# Shaping a nanobody against a PRC-barrel protein

The target was a PRC-barrel domain-containing protein from Actinomycetota, and the sequence used may represent just one domain of it. The site combined loops, helices and strands, presenting a mix of hydrophobic side chains, charged groups and exposed backbone.

Target sequence: MWGRSASEVLSLPVRLHGIQLGRPVEALLDPASDRLLGFEIVCGDGARRFLPFAVARLGTDEIALDSALALIDERDVGYYRRRSRTLAEAGYEDPWIDDDGGVHEALSAA

The starting binder was a nanobody of 114 residues: QVQLVESGGGLVQAGGSLRLSCAASGSISSLAIIGWYRQAPGKQRELVAAILPLDYIRYADSVKGRFTLSRDNAKNTVYLQMNSLKPEDTAVYYCNVIDRRSYWGQGTQVTVSS

In silico complex, binder last:
Amino acid sequence: MWGRSASEVLSLPVRLHGIQLGRPVEALLDPASDRLLGFEIVCGDGARRFLPFAVARLGTDEIALDSALALIDERDVGYYRRRSRTLAEAGYEDPWIDDDGGVHEALSAA
Amino acid sequence: QVQLVESGGGLVQAGGSLRLSCAASGSISSLAIIGWYRQAPGKQRELVAAILPLDYIRYADSVKGRFTLSRDNAKNTVYLQMNSLKPEDTAVYYCNVIDRRSYWGQGTQVTVSS
């Protein structure tokens, strides 16, 4: 199963066409399924915004998006905070994120 | 793979109502963003309304209070109820699903005459 270490993903810059908009500060999960809703990011203007996973592309060196309009502004980030669980709160040991937004314990040693 | 089929467009007088439907084939993730965009001649395609994960609904300011986005999960169908229609709402309306990729319907024409 293809996937990326969550710590690696959270270290990647968020870029729009190569221009850095911000960095993730938290991964937010659907508490019912533990699937990745998206990332809370901090942007260059200091504002926190929500980047839905559906519009994010996980590249080798970046989290890419095609439009800044895909971001949920700071005024509405609270909607997701109140209805999600952070990856840290979920208690996974060395989690990784698959291409469909699934979150798993460490990659199989198999 | 998601195929989207819009219906419900047509000609209506100002002040009237239309209900657009978008039937989706295939499985749509709970993480997907589903909604409607529109494009009038000579203009860029613009968001009308979208449902984001956990039922967060986003409306364009120009339609807020007049349009209502809803879904019927049993029928795998999304609806746009358009009330108090204005000539400025005249456009081709496109159903859209974003789930890591963007899937579009072929569009349905809405024409609002004065």
């Amino acid at each position: 199963m293809w996937g990326r270490s969550a710590s690696e993903v959270l270290s990647l810059p968020v870029r729009l066409h190569g221009i850095q908009l911000g960095r993730p500060v938290e991964a937010l999960l659907d508490p019912a399924s533990d699937r990745l809703l998206g990332f809370e990011i901090v942007c260059g203007d200091g504002a926190r915004r929500f980047l839905p996973f559906a519009v994010a592309r996980l590249g080798t060196d970046e989290i890419a998006l095609d439009s800044a309009l895909a971001l949920i502004d700071e005024r509405d980030v609270g909607y997701y905070r109140r209805r999600s669980r952070t990856l840290a709160e979920a208690g996974y040991e060395d989690p990784w994120i698959d291409d469909d937004g699934g979150v798993h314990e460490a990659l199989s040693a198999a | 793979q998601v195929q989207l089929v819009e219906s419900g467009g047509g000609l209506v007088q100002a002040g009237g109502s239309l209900r657009l439907s978008c039937a989706a084939s295939g499985s749509i993730s709970s993480l997907a963003i589903i909604g409607w965009y529109r494009q009038a001649p000579g203009k860029q395609r613009e968001l009308v309304a979208a449902i984001l994960p956990l039922d967060y609904i986003r409306y364009a300011d120009s339609v807020k209070g007049r349009f209502t986005l809803s879904r019927d999960n049993a029928k795998n169908t999304v609806y746009l109820q358009m009330n108090s229609l204005k000539p400025e709402d005249t456009a081709v309306y496109y159903c859209n699903v974003i789930d890591r990729r963007s899937y579009w319907g072929q569009g349905t024409q809405v024409t609002v005459s004065s």

All structures and binding effects described here came from computation rather than measurement. Residues are numbered sequentially along each chain, not by an antibody scheme, and CDR1, CDR2 and CDR3 are the nanobody's binding loops. Each mutant was built on the running best, initially the starting design, and compared with it.

Mutant 1. The binder received glycine in place of Ser29, alanine in place of Leu31 and tyrosine in place of Ile33 in CDR1, plus asparagine in place of Asp55 in CDR2. Ser29 had hydrogen-bonded to target Arg35, Leu31 had lain against target Arg35, Leu36 and Leu37, and Ile33 against target Pro52 and Ala54. Asp55 had made a backbone hydrogen bond with target Tyr79. Following these swaps, the binder was predicted to bind far less tightly. It shifted, Tyr33 met target Val55, and the old contacts largely vanished. Trimming some CDR1 side chains while enlarging another may have unseated the loop.

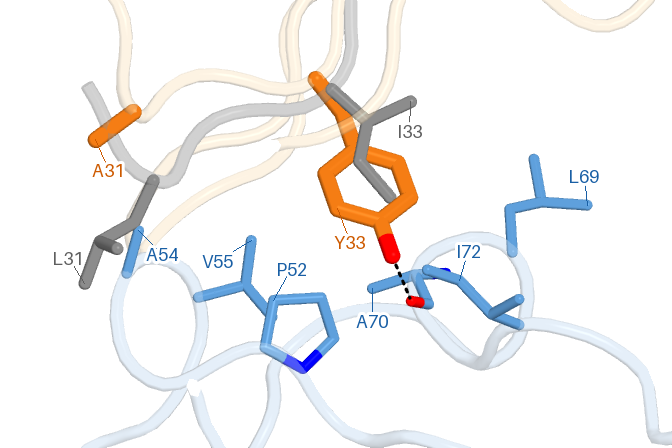
Alanine in place of Leu31 and tyrosine in place of Ile33 near target Pro52, Ala54 and Val55, with the old binder overlaid on the new pose, old side chains gray, new ones orange and target residues blue. The close-ups each come from a single predicted structure, whose polar contacts are dashed; the discussion ignores those that don't recur across predictions.

Mutant 2. CDR3 took lysine in place of Arg100, which had touched target Phe53, hydrogen-bonded to the backbone of target Ala54 and Ala56, and formed a salt bridge with target Asp99. Predicted binding strength seemed level with the running best, and the swap was not kept. Lysine lost the salt bridge but bonded to the target backbone at Phe53, Ala54 and Ala56, suggesting that either long, positive side chain suited this loop.

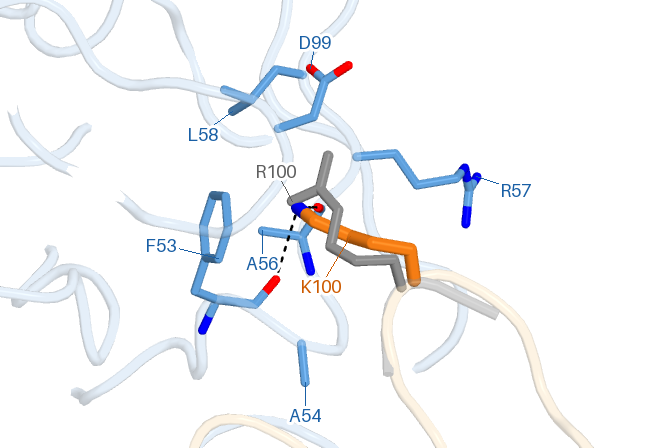
Lysine in place of Arg100, with target Phe53, Ala54, Ala56 and Asp99.

Mutant 3. The swaps were leucine in place of Tyr56 in CDR2 and glutamate in place of Ser102 in CDR3. Tyr56 had rested on target Ile72, Asp76, Tyr79 and Tyr80, hydrogen-bonding to the aspartate, while Ser102 had no lasting partner. My read of the prediction: probably a gain in affinity, making this the running best. In a shifted pose, Leu56 sat against target Asp76 and Tyr79, and Glu102 hydrogen-bonded with target Asp66 and Ser67. CDR1 released target Arg35 but gained Val55 and Ala70. The new CDR3 foothold may have helped, though neither swap was tested alone.

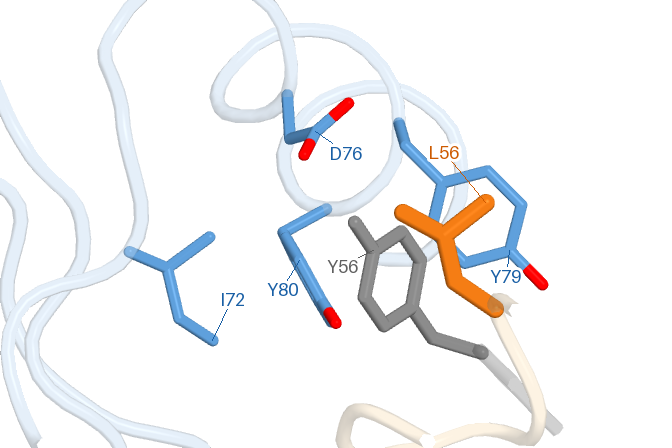
Leucine in place of Tyr56, with target Ile72, Asp76, Tyr79 and Tyr80.

Mutant 4. The binder took tyrosine in place of Ile33 and leucine in place of Arg100. Ile33 had touched target Val55 and Ala70, and Arg100 had hydrogen-bonded along the target loop from Phe53 to Arg57. In the model, this pair strongly disfavored binding. The pose moved, Tyr33 kept only target Val55, and Leu100 retained just the main-chain hydrogen bond to target Ala54, alongside some packing. Likely costs included the ring's bulk and leucine's lack of a hydrogen-bonding tip.

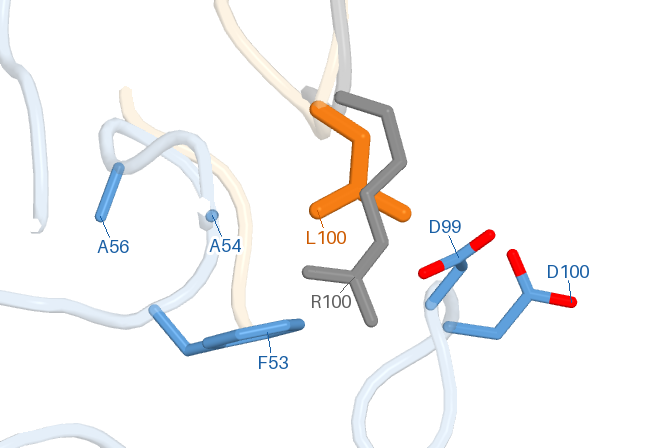
Leucine in place of Arg100 near target Phe53, Ala54 and Ala56, with the old binder overlaid on the new pose.

Mutant 5. CDR2 received phenylalanine in place of Leu52, which had touched target Ile72. CDR3 received leucine in place of Ile98, alanine in place of Asp99 and lysine in place of Arg100. Ile98 had contacted target Val55, Leu69 and Ala70, while the binder's Asp99 had only grazed the loop held by Arg100. With these swaps, the binder was expected to bind more tightly, and it became the running best. Phe52 and Ile33 both reached target Leu69, Leu98 added target Ser67, Lys100 maintained bonds to the target backbone, and Ala99 stayed peripheral. Better burial of target Leu69 was a plausible reason, but no single swap could take the credit.

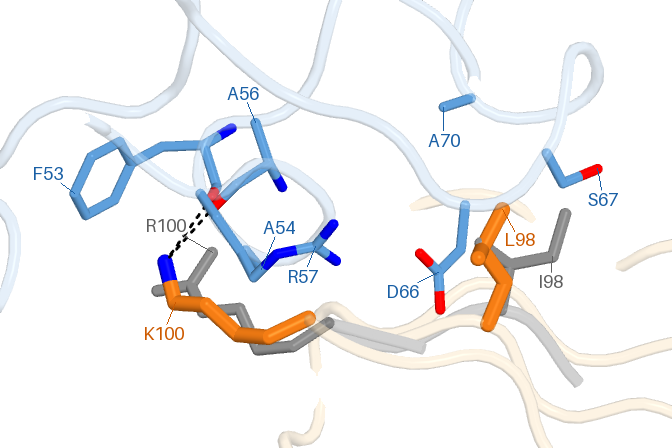
Lysine in place of Arg100 and leucine in place of Ile98, with target Phe53, Ala56, Ser67 and Ala70.

Mutant 6. CDR1 took valine in place of Ile33, which had nestled against target Val55 and Leu69. Computed binding strength seemed lower than for the running best. Valine still reached target Leu69 but no longer Val55. Being one carbon smaller, it was probably too short to span this hydrophobic patch.

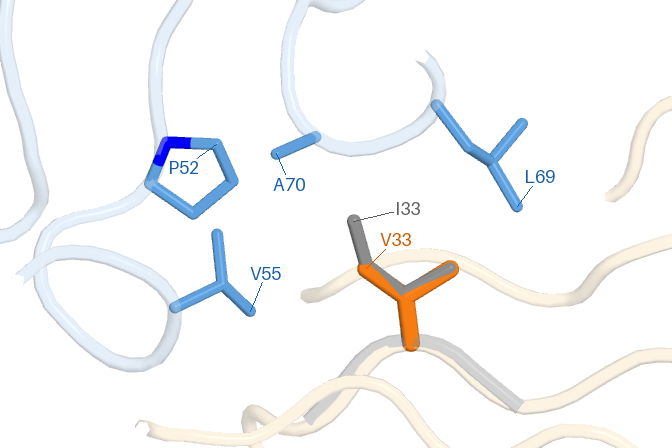
Valine in place of Ile33, with target Pro52, Val55, Leu69 and Ala70.

Mutant 7. The swap was asparagine in place of Leu98, the CDR3 residue covering target Val55, Ser67, Leu69 and Ala70. The prediction read as a probable loss in affinity. Asparagine kept only target Ala70, and the binder's Ile33 and Phe52 both lost target Leu69. Although close to leucine in size, asparagine has a polar amide that is costly to bury, which likely made it a poor match here.

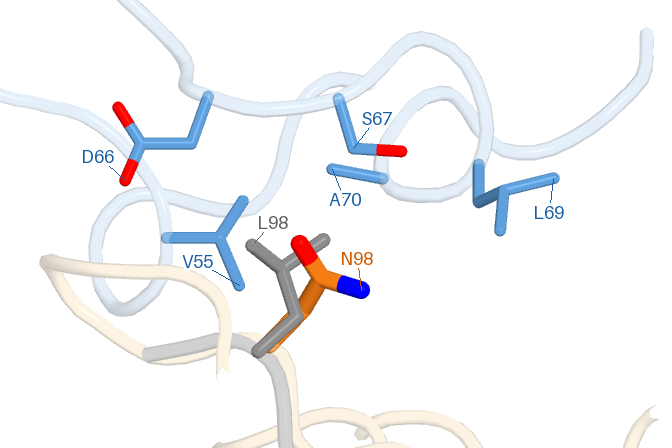
Asparagine in place of Leu98, with target Val55, Ser67, Leu69 and Ala70.

Mutant 8. CDR3 received isoleucine in place of Lys100, whose side chain had hydrogen-bonded to the backbone of target Phe53 and Ala56. This swap was predicted to disfavor binding. Main-chain bonds with target Ala54 and Arg57 survived, but the side-chain bonds disappeared. Exposed backbone carbonyls welcome a hydrogen-bond donor, and hydrocarbon apparently could not substitute.

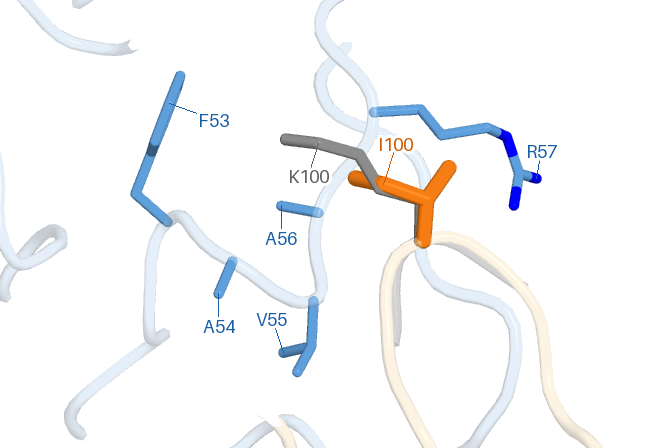
Isoleucine in place of Lys100, with the target loop from Phe53 to Arg57.

Mutant 9. This binder carried tyrosine in place of Ser29, isoleucine in place of Phe52, asparagine in place of Asp55 and tyrosine in place of Leu56. Ser29 and Asp55 had only brushed the target. Phe52 had covered target Leu69 and Ile72, and Leu56 had met target Asp76, Tyr79 and Tyr80. Following the swaps, the binder was modelled as binding far less tightly. Ile52 lost target Leu69, Tyr56 gained a hydrogen bond to target Asp76 but lost Tyr80, and the other new residues found no stable partners. The lost packing may have outweighed the new bond.

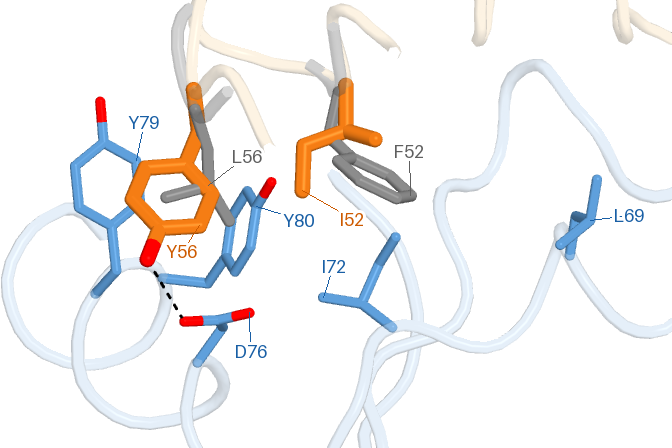
Tyrosine in place of Leu56 and isoleucine in place of Phe52, with target Leu69, Ile72, Asp76 and Tyr79.

Mutant 10. The binder took isoleucine in place of Leu31, asparagine in place of Asp55, methionine in place of Arg101 and aspartate in place of Glu102. Leu31 and Asp55 had made only glancing contacts. Arg101 had lain against target Arg57 and formed a salt bridge with target Asp66, which also shared a backbone hydrogen bond with Glu102. Predicted binding strength seemed far below that of the running best. The pose shifted, with Ile31 meeting target Arg35 and Phe53 and Asn55 bonding to target Tyr79, while Met101 and Asp102 disengaged. Losing that CDR3 attachment, along with packing on target Leu69, probably contributed.

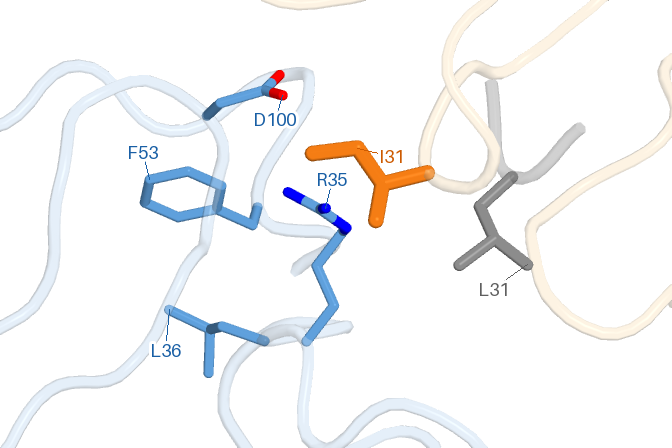
Isoleucine in place of Leu31 near target Arg35 and Phe53, with the old binder overlaid on the new pose.

Mutant 11. CDR1 received tyrosine in place of Leu31, which had skimmed target Ala54 and Val55. My read of the computed result: probably no real difference in affinity, so leucine stayed. The ring reached target Leu37, but this contact at the edge of the site apparently added little.

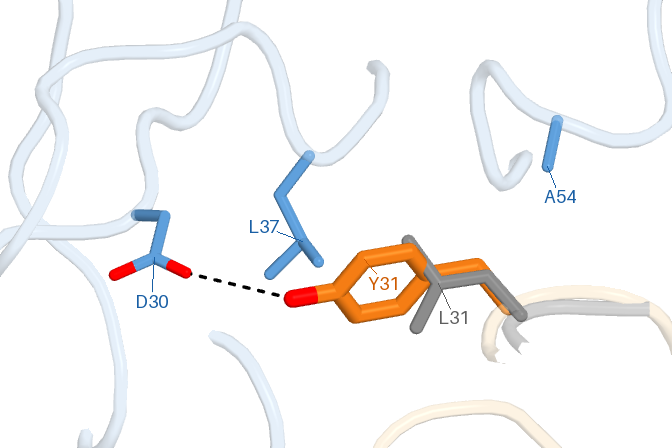
Tyrosine in place of Leu31, with target Asp30, Leu37 and Ala54.

Mutant 12. The binder's swaps were leucine in place of Phe52, isoleucine in place of both Leu56 and Leu98, and arginine in place of Lys100. On the target, the old residues had engaged Leu69 and Ile72, the helix around Tyr79, the patch around Ala70, and the loop around Ala54, respectively. Together the swaps strongly disfavored predicted binding. Leu52 lost target Leu69, Ile56 lost target Asp76 and Ile98 lost target Ser67, while Arg100 still held its loop. Each swap preserved the general chemistry, so shape was the likely problem.

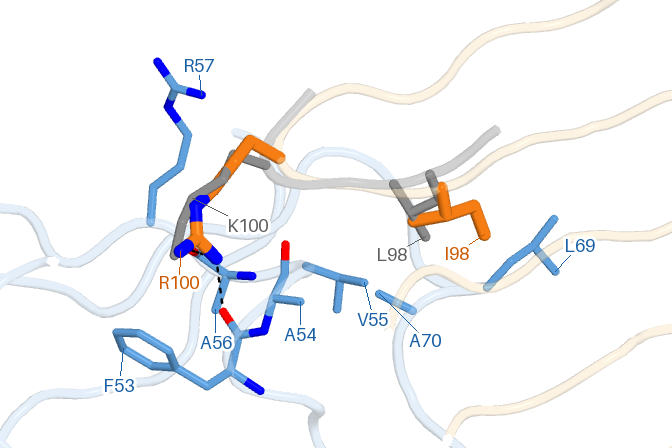
Arginine in place of Lys100 and isoleucine in place of Leu98, with target Phe53, Val55, Ala56 and Leu69.

Mutant 13. The binder received phenylalanine in place of Leu56, which had leaned on target Asp76, Tyr79 and Tyr80, and glutamine in place of Leu98, which had covered the patch around target Val55 and Leu69. Afterward it was expected to bind far less tightly. Phe56 kept the helix contacts and added target Ile72, but Gln98 hardly touched the target, and Ile33 and Phe52 lost target Leu69. The resemblance to mutant 7 made glutamine the likelier cause, without clearing phenylalanine.

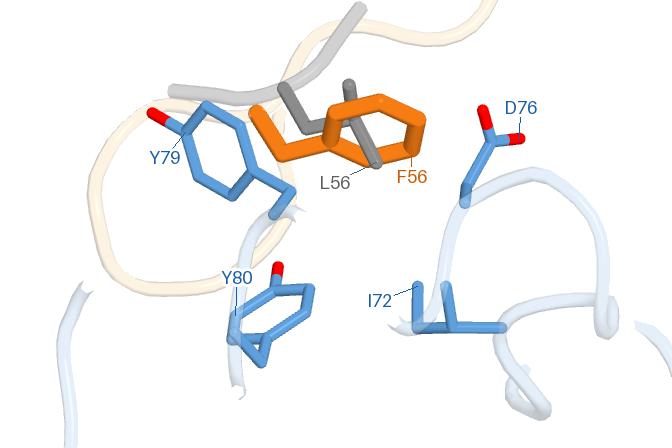
Phenylalanine in place of Leu56, with target Ile72, Asp76, Tyr79 and Tyr80.

Mutant 14. This binder carried alanine in place of Ser29, proline in place of Ala32, tyrosine in place of Pro53 and isoleucine in place of Arg101. Ser29 and Ala32 had made faint contacts, Pro53 had touched target Pro52 and shared a backbone bond with target Tyr80, and Arg101 had paired with target Asp66. Modelled binding strength seemed lower than for the running best. Pro32 met target Ala54 and Val55, and Tyr53 spread across target Leu37, Phe50, Pro52, Ala54 and Tyr80. However, the salt bridge vanished, and Ile33 and Phe52 left target Leu69. The new packing may have come at the expense of more useful contacts.

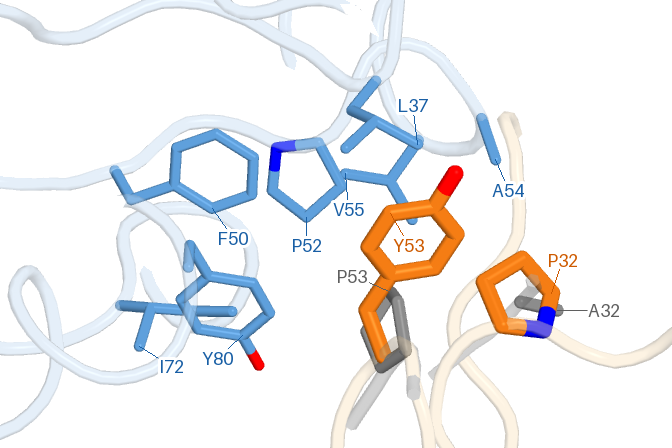
Tyrosine in place of Pro53 and proline in place of Ala32, with target Leu37, Phe50, Pro52, Ala54 and Tyr80.

Mutant 15. The binder took tyrosine in place of Ser29, which had grazed target Ala54, and leucine in place of Lys100, the donor to the backbone of target Phe53 and Ala56. The prediction pointed to a probable loss in affinity. Tyr29 made no lasting contact, and Leu100 kept the main-chain bonds but lost those of lysine's tip. As in mutant 8, the missing donor was the simplest explanation.

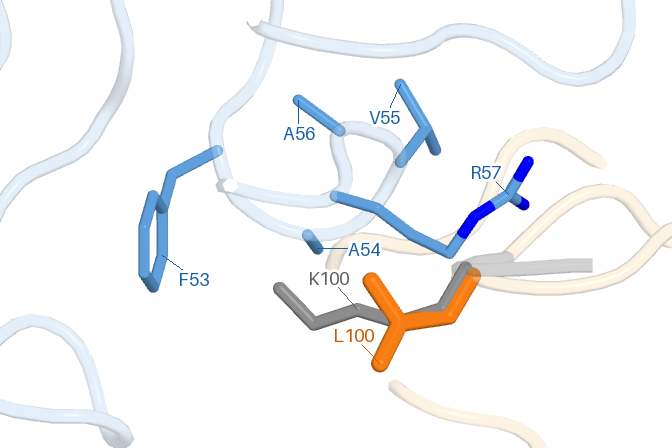
Leucine in place of Lys100, with target Phe53, Ala54, Ala56 and Arg57.

Mutant 16. CDR1 received tyrosine in place of Ala32, which had scarcely reached target Val55. This swap favored binding in the model, and the mutant became the running best. Tyr32 settled against target Ala54, and no contacts were lost elsewhere. The ring probably covered spare surface without disturbing its neighbors.

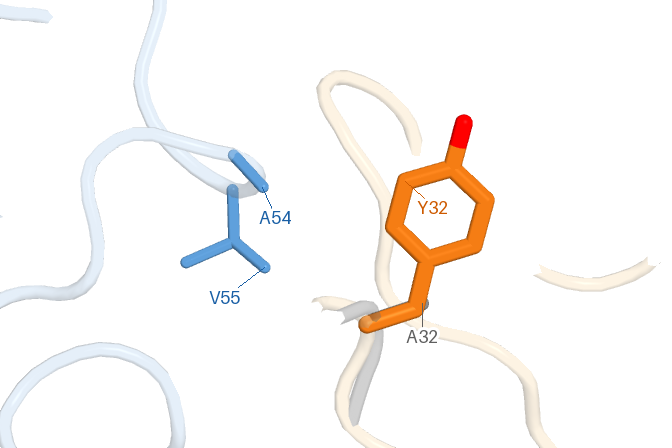
Tyrosine in place of Ala32, with target Ala54 and Val55.

Mutant 17. The binder's swaps were tyrosine in place of Leu56, which had rested on target Asp76, Tyr79 and Tyr80, and lysine in place of Arg101, by then only lightly touching target Arg57 and Asp66. Following this pair, the binder was predicted to bind far less tightly. Tyr56 again traded packing on target Tyr80 for a hydrogen bond to target Asp76, while Lys101 remained marginal. These modest contact changes did not explain the size of the loss.

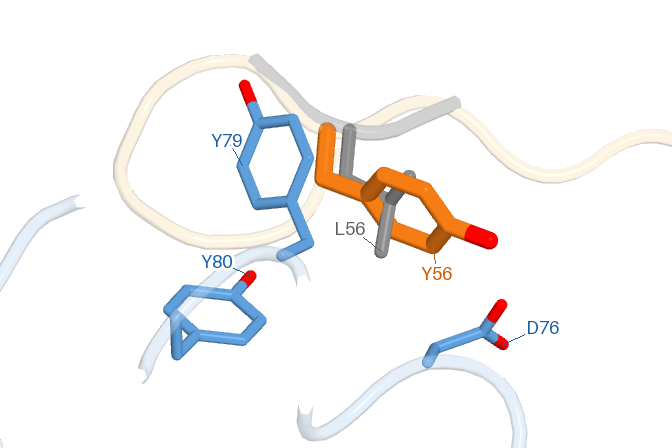
Tyrosine in place of Leu56, with target Asp76, Tyr79 and Tyr80.

Mutant 18. CDR3 took phenylalanine in place of Leu98, which had contacted target Val55, Ser67, Leu69 and Ala70. Computed binding strength seemed lower than for the running best. The ring touched the same residues, but the binder's Ile33, Phe52 and framework Leu47 all lost target Leu69. The larger side chain may have crowded them away.

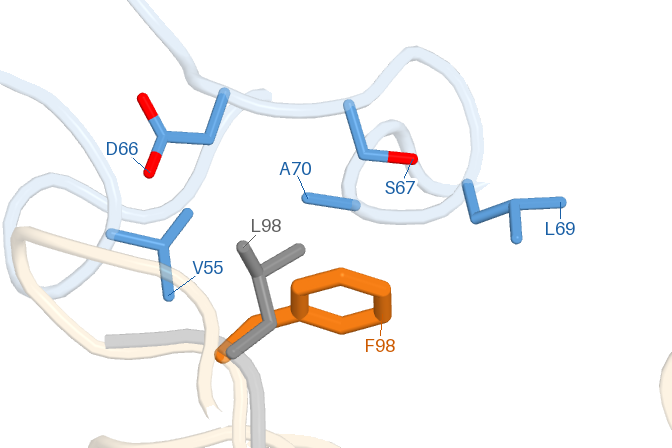
Phenylalanine in place of Leu98, with target Val55, Ser67, Leu69 and Ala70.

The best design overall was mutant 16, which added its tyrosine to the swaps kept from mutants 3 and 5. Its predicted binding was far better than that of the starting design, and its interface was modelled with confidence.

Final sequence: QVQLVESGGGLVQAGGSLRLSCAASGSISSLYIIGWYRQAPGKQRELVAAIFPLDLIRYADSVKGRFTLSRDNAKNTVYLQMNSLKPEDTAVYYCNVLAKREYWGQGTQVTVSS

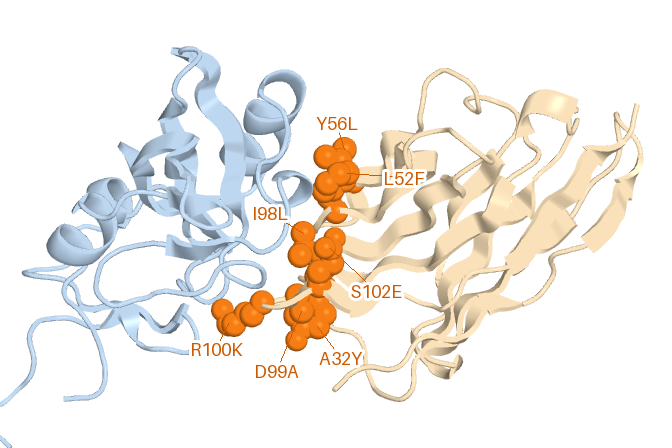
The whole final complex, with the target pale blue, the binder pale orange and side chains that differ from the start shown as orange spheres.

The predictions favored a binder with a closely fitted hydrophobic cluster around target Leu69 and Val55, supplied by Ile33, Leu47, Phe52 and Leu98. Single swaps supported isoleucine over the shorter valine at binder position 33, and leucine over polar asparagine or bulky phenylalanine at 98. They also favored tyrosine at 32, against target Ala54, and a long, positive hydrogen-bond donor at 100, either lysine or arginine, for the backbone of target Phe53 and Ala56.

With less certainty, because the swaps came in groups, the predictions favored phenylalanine at binder position 52, leucine at 56 against the target helix bearing Tyr79 and Tyr80, and Arg101 and Glu102 near target Asp66. Binder position 31 accepted leucine or tyrosine. The predictions argued against a purely hydrocarbon side chain at 100, a polar one at 98, and added bulk that cost neighboring residues their hold on target Leu69.